# A nanobody against a phage head closure protein, edit by edit

The starting design is a nanobody that rests its CDR loops against the head closure protein of a Latilactobacillus phage.

Target sequence: MQKQVRYSPSDFNNVFWFGAFESKVNPNTGVSVSTFSKKEKMHYKAQRKTINQRYALVGTALENTSIIVIRHSKLSDLYQYLKIADKTYKIIDCSIDDSNNYMTYDFLTIKESKGVN

Starting nanobody: QVQLQESGGGLVQAGGSLRLSCAASAAEDQRYTMGWYRQAPGKERAAAAAATYRGYTDAADSVKGRFTISRDNAKNTVYLQMNSLKPEDTAVYYCAAARIGPSAKAYWGQGTQVTVSS

The two are predicted to dock like this:
């Protein structure tokens, strides 16, 4: 029996940007450079992994990841990257939690990234 | 709740290949991260490879380049292609499905034996 944790609007007081890497040509060198372009601002709550989540993730790509929570948004399926402050993250998974009768939340699993790779 | 059915294990000579399959049934949320874990005799269970629903994959350093994980979300099935097998790959291979969220859930298959002879 698992009850959904309720969140208040004030719990979502941190900011990130959904976005994408875009290729831009340096006009002086002719070299293409991949630059992160911010697209959509979102508010989030950081969430710690539980002990059980850590055990299930040891030794995989998910071991060294962070989780953020947002109110459900179609944007979670449209973007592969987000930016928090000066760091860019790849969104490697998204879980939807709709067990609460009043609100649906997305749980984004993110890993720091320096570019498309 | 999720039930996991592994298949494809067996006996193979060193340098050979096997392909493991794991089908998930009756999933409440089909957005599980799925993966393969292995437990060799006298060793602790260790991750071999994992694939997220969005298609992000990774593999343990000991098998990178030799094992490839893939998934077919339409069939709720994950595959492990194991090439260039070595005797040290001998283990029981377990399929697992895990979800991240406030009520984390993990499910395990019963395992399939892979034996690599020299």
């Amino acid at each position: 029996m698992q009850k959904q944790v309720r969140y208040s609007p004030s719990d979502f007081n941190n900011v990130f940007w959904f976005g994408a890497f875009e290729s831009k040509v340096n006009p002086n060198t002719g070299v293409s450079v991949s630059t992160f372009s911010k697209k959509e601002k979102m508010h989030y709550k950081a969430q710690r992994k539980t002990i059980n989540q850590r055990y299930a993730l040891v030794g995989t790509a998910l071991e060294n990841t962070s989780i953020i929570v947002i109110r459900h948004s179609k944007l979670s399926d449209l973007y592969q990257y987000l930016k928090i402050a000066d760091k860019t993250y790849k969104i490697i998974d998204c879980s939807i939690d709709d067990s609460n009768n009043y609100m649906t939340y997305d749980f984004l699993t993110i890993k720091e990234s320096k570019g498309v790779n | 709740q999720v039930q996991l059915q592994e298949s494809g294990g067996g006996l193979v000579q060193a340098g050979g290949s096997l392909r493991l399959s794991c089908a998930a049934s009756a999933a409440e949320d089909q957005r599980y991260t799925m993966g393969w874990y292995r437990q060799a005799p006298g060793k602790e269970r260790a991750a071999a490879a994992a694939a997220t629903y969005r298609g992000y994959t990774d593999a343990a350093d000991s098998v990178k380049g030799r094992f490839t994980i893939s998934r077919d979300n339409a069939k709720n099935t994950v595959y492990l292609q194991m090439n260039s097998l070595k005797p040290e790959d001998t283990a029981v291979y377990y399929c697992a499905a895990a979800r991240i969220g406030p009520s984390a859930k993990a499910y395990w298959g019963q395992g399939t034996q892979v034996t690599v002879s020299s």

Residues are numbered sequentially along each chain, without an antibody scheme. Every structure and effect here is a prediction, with no binding measurements behind it.

The nanobody lies along a target strand running from K90 to D97. In CDR1, R31 forms a salt bridge with target D77, and T33 hydrogen-bonds to target D93. In CDR2, T52, R54 and Y56 gather around target I91 to D93. CDR3 sets I100 against target L57 and I67, and P102 against target D97 and F107.

## The flanks of the interface

What happens with D58E in CDR2 and A104L in CDR3? Predicted affinity increases. The longer E58 still rests on target A61 but drops the hydrogen bond to its backbone, and L104 gives up alanine's contact with target Q53. Elsewhere, binder R54 gains a salt bridge with target D77, and the backbones of binder Y53 and G101 bond to target D93 and Q47. The benefit may therefore be indirect. Both edits enter the working design.

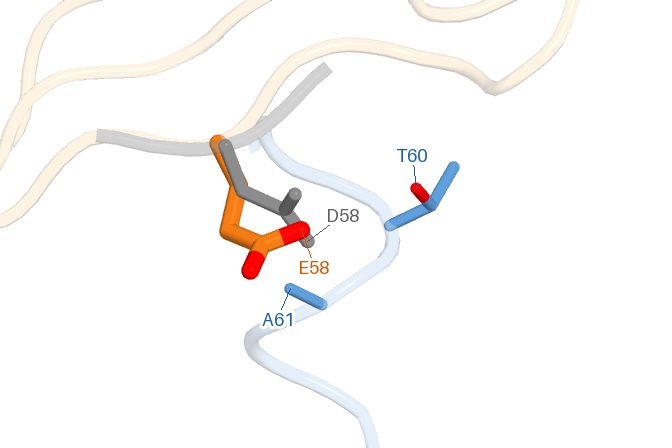
D58E near target T60 and A61, with the old side chain gray, the new one orange and target residues blue. Each close-up shows one of several predicted models, with close polar atoms joined by dashes; the text counts only contacts that most of the models share.

## The target strand and its neighbors

How does the working design respond to R31G, R54V and I100L? With a large predicted loss. Both arginines had paired with target D77, and R54 also bonded to the backbone of target S76, Y79 and I91. Glycine barely reaches the target, and valine only packs on target I92. L100 adds contact with target Q53 and L57, evidently too little to compensate.

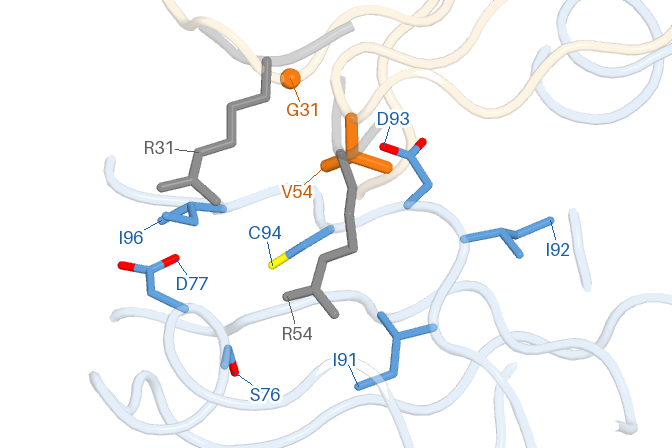
R54V and R31G beside target D77 and the strand around I92.

What about T52I with I100F? The pair is predicted to be severely damaging, and no reliable pose emerges. Isoleucine lacks the hydroxyl that lets T52 bond to the backbone of target I92, while phenylalanine may crowd the spot where I100 meets target I67. Either could be responsible.

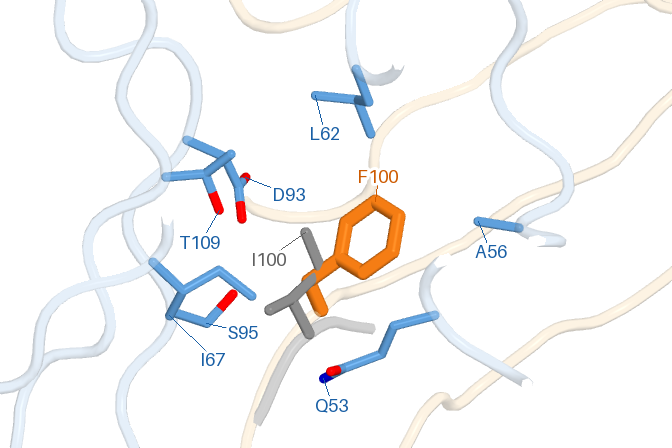
I100F among target L62, I67, S95 and T109.

Where do R54N, Y56L and G101Y lead? To a far poorer predicted binder, whose placement is uncertain. Asparagine has neither the reach nor the charge of R54, and leucine replaces a ring that lay on target L62 and I92. Tyrosine adds bulk where glycine's backbone bonded to target Q47.

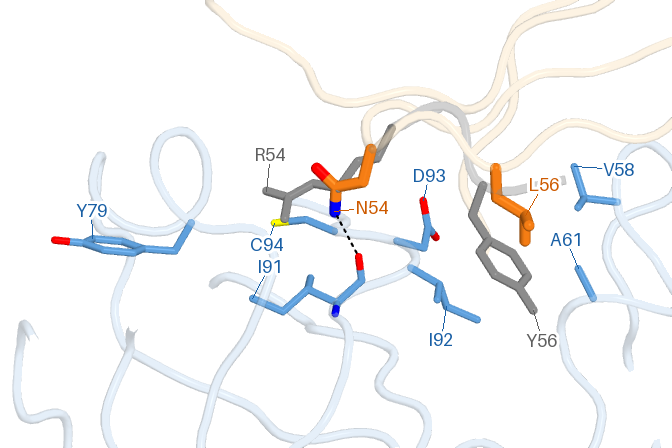
R54N and Y56L near target A61, Y79 and I91 to C94.

What do Y53R and I100Q do together? Predicted affinity decreases sharply. The pose shifts, and R53 loses the backbone bond that Y53 made to target D93. Q100 keeps its backbone bond to target S95 but leaves I67 for target Q53, as might be expected of a polar amide at a greasy patch.

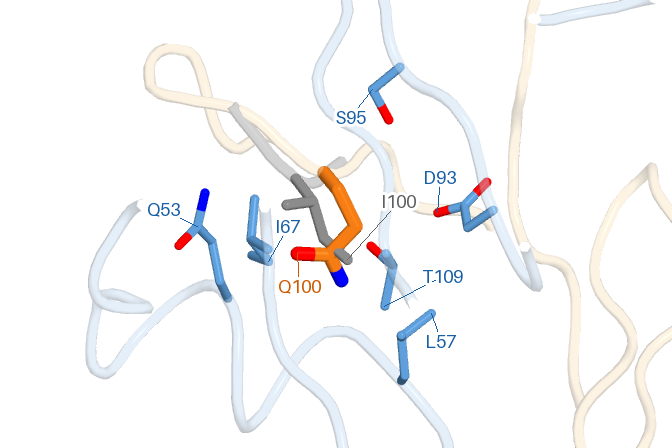
I100Q with target Q53, L57, I67 and S95.

How do R31L, R54W and Y56K fare? They are predicted to be strongly deleterious, with no trustworthy pose. Both positive partners of target D77 disappear, and a charged lysine replaces the ring covering target L62 and I92. The trial cannot separate these changes.

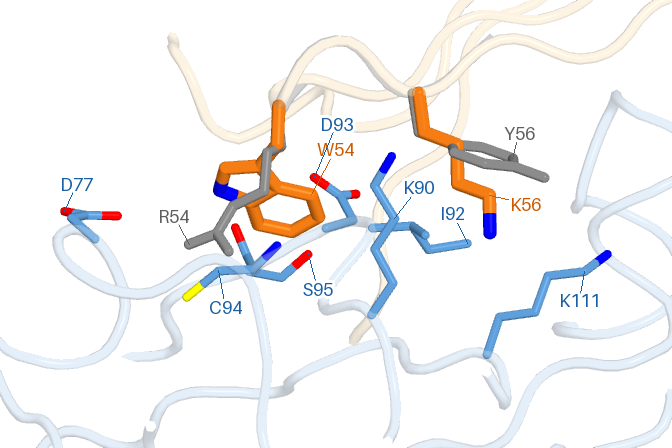
R54W and Y56K, laid onto the earlier design's pose, near target D77, K90 and I92.

And G35P, R54Y and P102I? The predicted loss is large, and the complex cannot be modelled with confidence. Tyrosine cannot form the salt bridge of R54, and isoleucine replaces the rigid ring that sat on target V5, D97 and F107. G35 had no steady target contact, but proline there could disturb the nanobody's own fold.

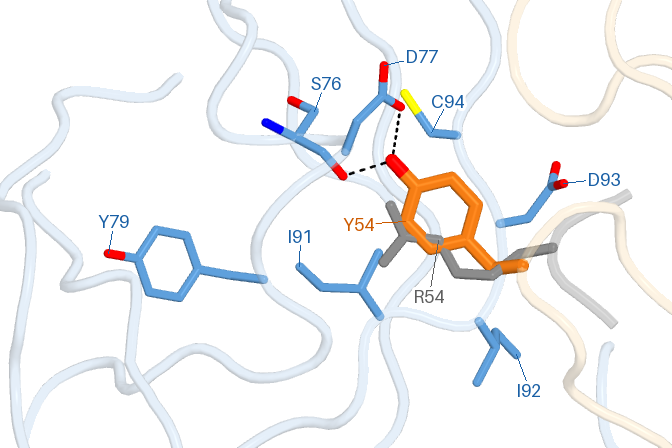
R54Y beside target S76, D77, Y79 and I92.

What comes of R54A, R99H and G101I? Predicted affinity decreases. A54 retains only the contacts with target D93, and H99 loses arginine's hydrogen bond to the backbone of target I96. I101 finds packing on target D97 and F107, but binder R31 also lets go of target D77. The new packing apparently cannot replace the lost polar contacts.

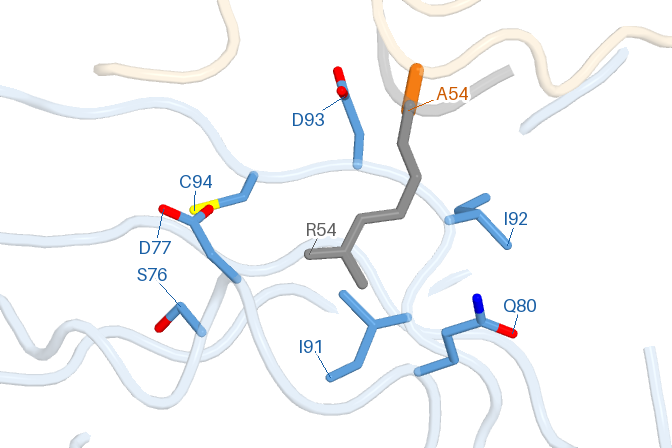
R54A facing target D77 and I91 to C94.

What follows from R31D, T52Y and Y56W? The result is a poorer predicted binder, in a shifted pose. Aspartate ends the salt bridge from position 31 to target D77, which shares its negative charge. Y52 trades the backbone bond to target I92 for bonds to target A61 and K111, while W56 spreads over target Y81, K90 and I92. The larger rings find new partners, but possibly by displacing the nanobody.

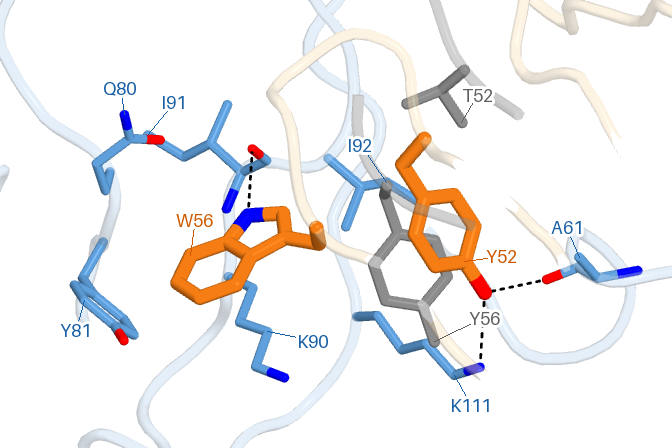
Y56W and T52Y near target A61, Y81, K90, I92 and K111.

## CDR1, CDR3 and the target helix

What is the effect of E28P, L104Y and K105D? The set is predicted to be neutral. None of the old side chains had a steady target contact, and among the new ones only Y104 gains any, against Y55 in a target helix. The salt bridge and backbone bonds acquired in the first trial vanish, so they may be individually dispensable. The working design stays unchanged.

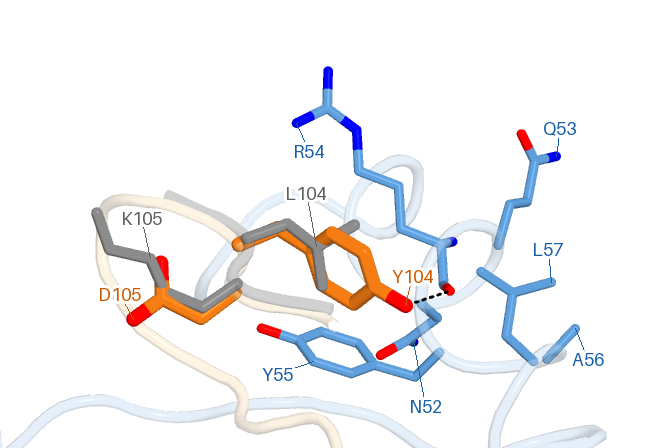
L104Y and K105D along target N52 to L57.

Next, what do G35N and I100Y bring? A predicted loss. N35 merely grazes target T60, while Y100 keeps target I67 and adds target Q53 and L57. However, the framework residue Y37 loses its hydrogen bonds to the backbone of target L57 and V58, suggesting that the added bulk unsettles the neighboring fit.

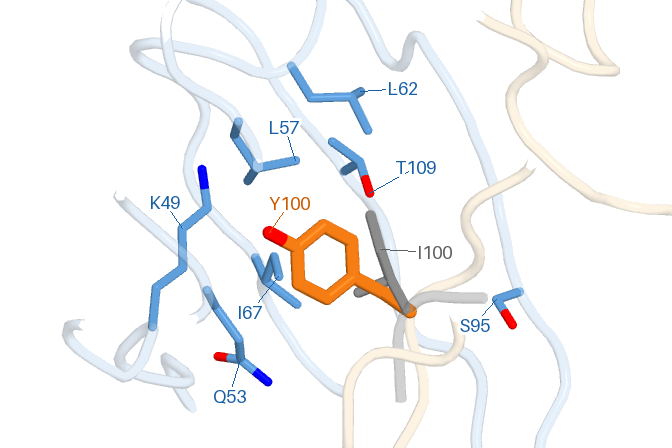
I100Y among target Q53, L57, I67 and S95.

How does CDR1 take D29S and Y32L? The pair is predicted to be beneficial. Neither position touches the target steadily, before or after. Binder Y37 gains a bond to the backbone of target G59, while binder R99 loses its bond to target I96. These contacts do not clearly explain the gain. Both edits are carried forward.

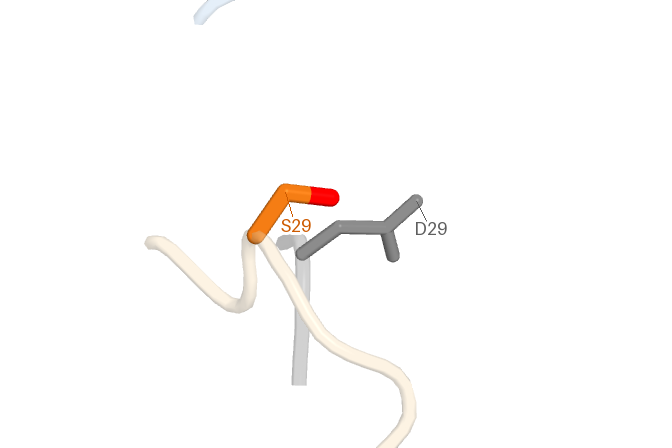
D29S, with no target residue close enough to be drawn.

What about R31K and T33Y in the same loop? Predicted affinity decreases steeply. R31 had paired with target D77, bonded to the backbone of target C94 and packed on target I96, whereas lysine only skims that strand despite keeping the charge. Y33 packs on target L62 but abandons threonine's hydrogen bonds to target Y55 and D93. Arginine's broad tip and threonine's small size may both matter.

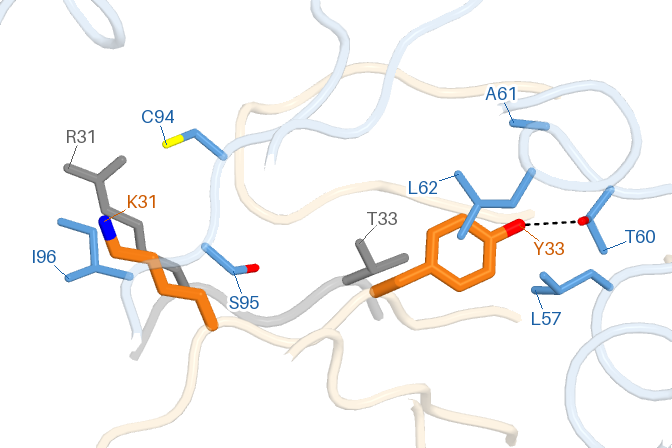
T33Y and R31K near target L57, L62 and C94 to I96.

What happens with E28P, Q30I and A106L? They give a better predicted binder. Positions 28 and 30 remain without steady contacts, but L106 packs on target V58, which alanine only brushed. That hydrophobic contact is a plausible cause, although no variant isolates it. Binder T33 loses its bond to target D93 along the way. All these edits join the working design.

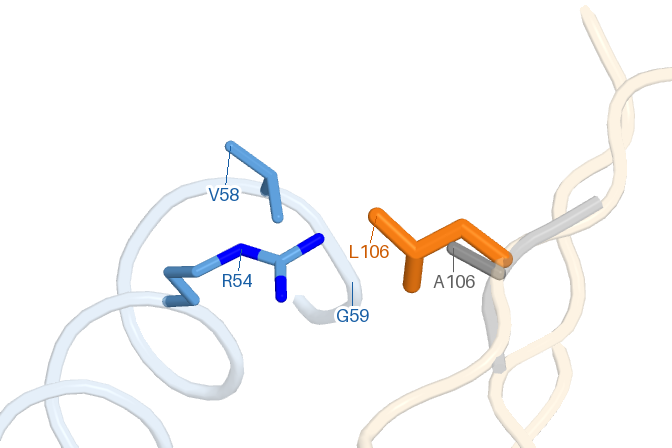
A106L beside target R54, V58 and G59.

## Around target D77, D93 and I67

How do S29V and R54L compare with the working design? They are predicted to be deleterious. V29 loses only a faint touch on target I96. L54 still packs on target I92 and D93, but forfeits the salt bridge and the backbone bonds. Since position 29 contributes so little contact, the missing arginine is the likelier cause.

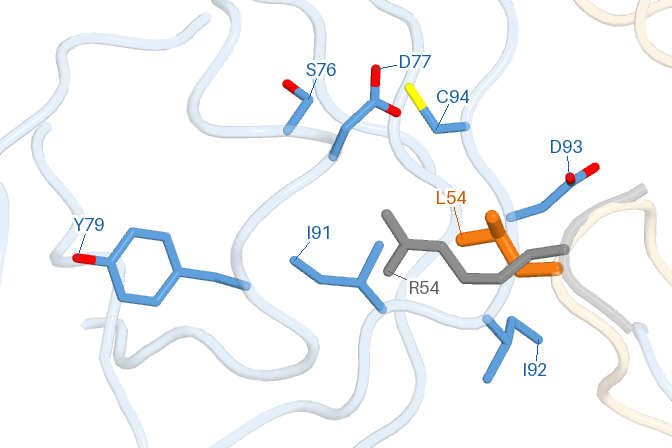
R54L facing target S76, D77, Y79 and I91 to C94.

And R54Y paired with G101S? Predicted affinity decreases, and the pose moves. Y54 hydrogen-bonds to target S76 and D77 and lies along the strand, but lacks arginine's charge and its bonds to target Y79 and I91. S101 swaps the bond to target Q47 for bonds to target I96 and D97. Tyrosine seems only a partial mimic of arginine.

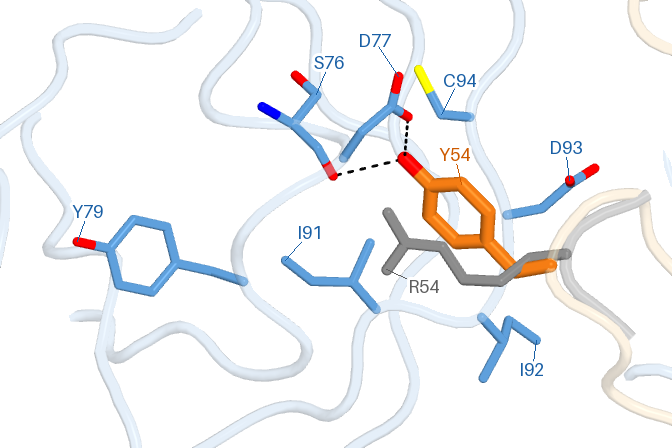
R54Y with target S76, D77 and I91 to C94.

What do T52R, Y53K and G101I produce? A large predicted loss, with no dependable pose. Long, charged side chains replace the residues that bonded to target I92 and D93, and a branched one replaces the glycine at target Q47. Crowding is possible, but without a pose the cause stays open.

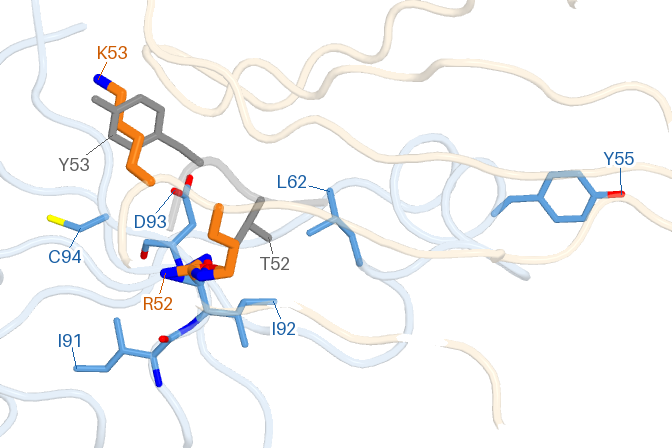
T52R and Y53K near target Y55, L62, I92 and D93.

How does CDR3 respond to I100Y and L104V? The pair is predicted to be damaging. In the working design, I100 nestles among target Y55, I67 and F107, and L104 lies on target R54 and Y55. After a shift in pose, Y100 packs on target L57 instead and V104 on target Q53. Binder T33 and A98 also lose their contacts with target Y55, which may add to the cost.

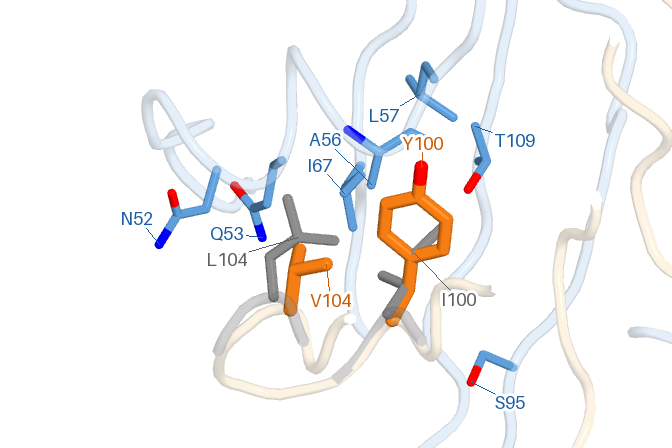
I100Y and L104V near target Q53, L57, I67 and S95.

## What this target wants from a binder

The best design overall carries E28P, D29S, Q30I, Y32L, D58E, A104L and A106L. It is a far better predicted binder than the start, and its interface is modelled with confidence.

Final nanobody: QVQLQESGGGLVQAGGSLRLSCAASAAPSIRLTMGWYRQAPGKERAAAAAATYRGYTEAADSVKGRFTISRDNAKNTVYLQMNSLKPEDTAVYYCAAARIGPSLKLYWGQGTQVTVSS

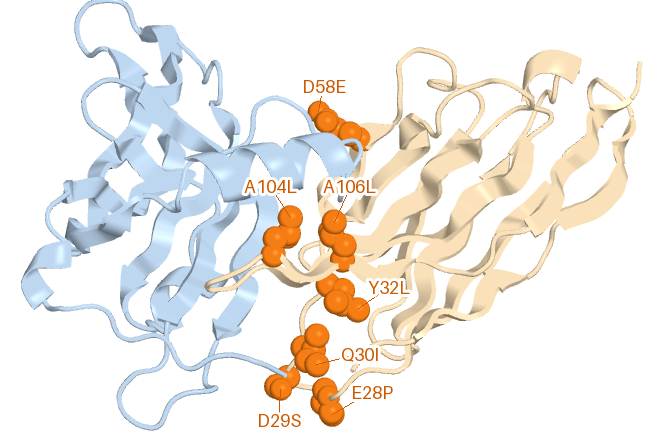
The final complex, with the target pale blue, the binder pale orange and side chains that differ from the start as orange spheres.

The predictions favor arginine at binder positions 31 and 54, where it pairs with target D77 and hydrogen-bonds to the target backbone. They favor small hydroxyl-bearing threonines at 33 and 52, against target Y55 and I92, and tyrosine at 56 over target L62 and I92. Framework Y37 holds the backbone of target V58 and G59, and E58 ends up in a salt bridge with target K111.

In CDR3, the favored arrangement is a compact hydrophobic isoleucine at 100, glycine at 101 and proline at 102, with leucines at 104 and 106 covering the target helix around Y55 and V58.

The predictions argue against replacing either arginine, adding bulk at 33, 35, 52 or 101, or putting a ring or polar group at 100. Because edits always came in groups, these preferences are inferences. The predicted gains come from the rim of the interface, with the central residues left in place.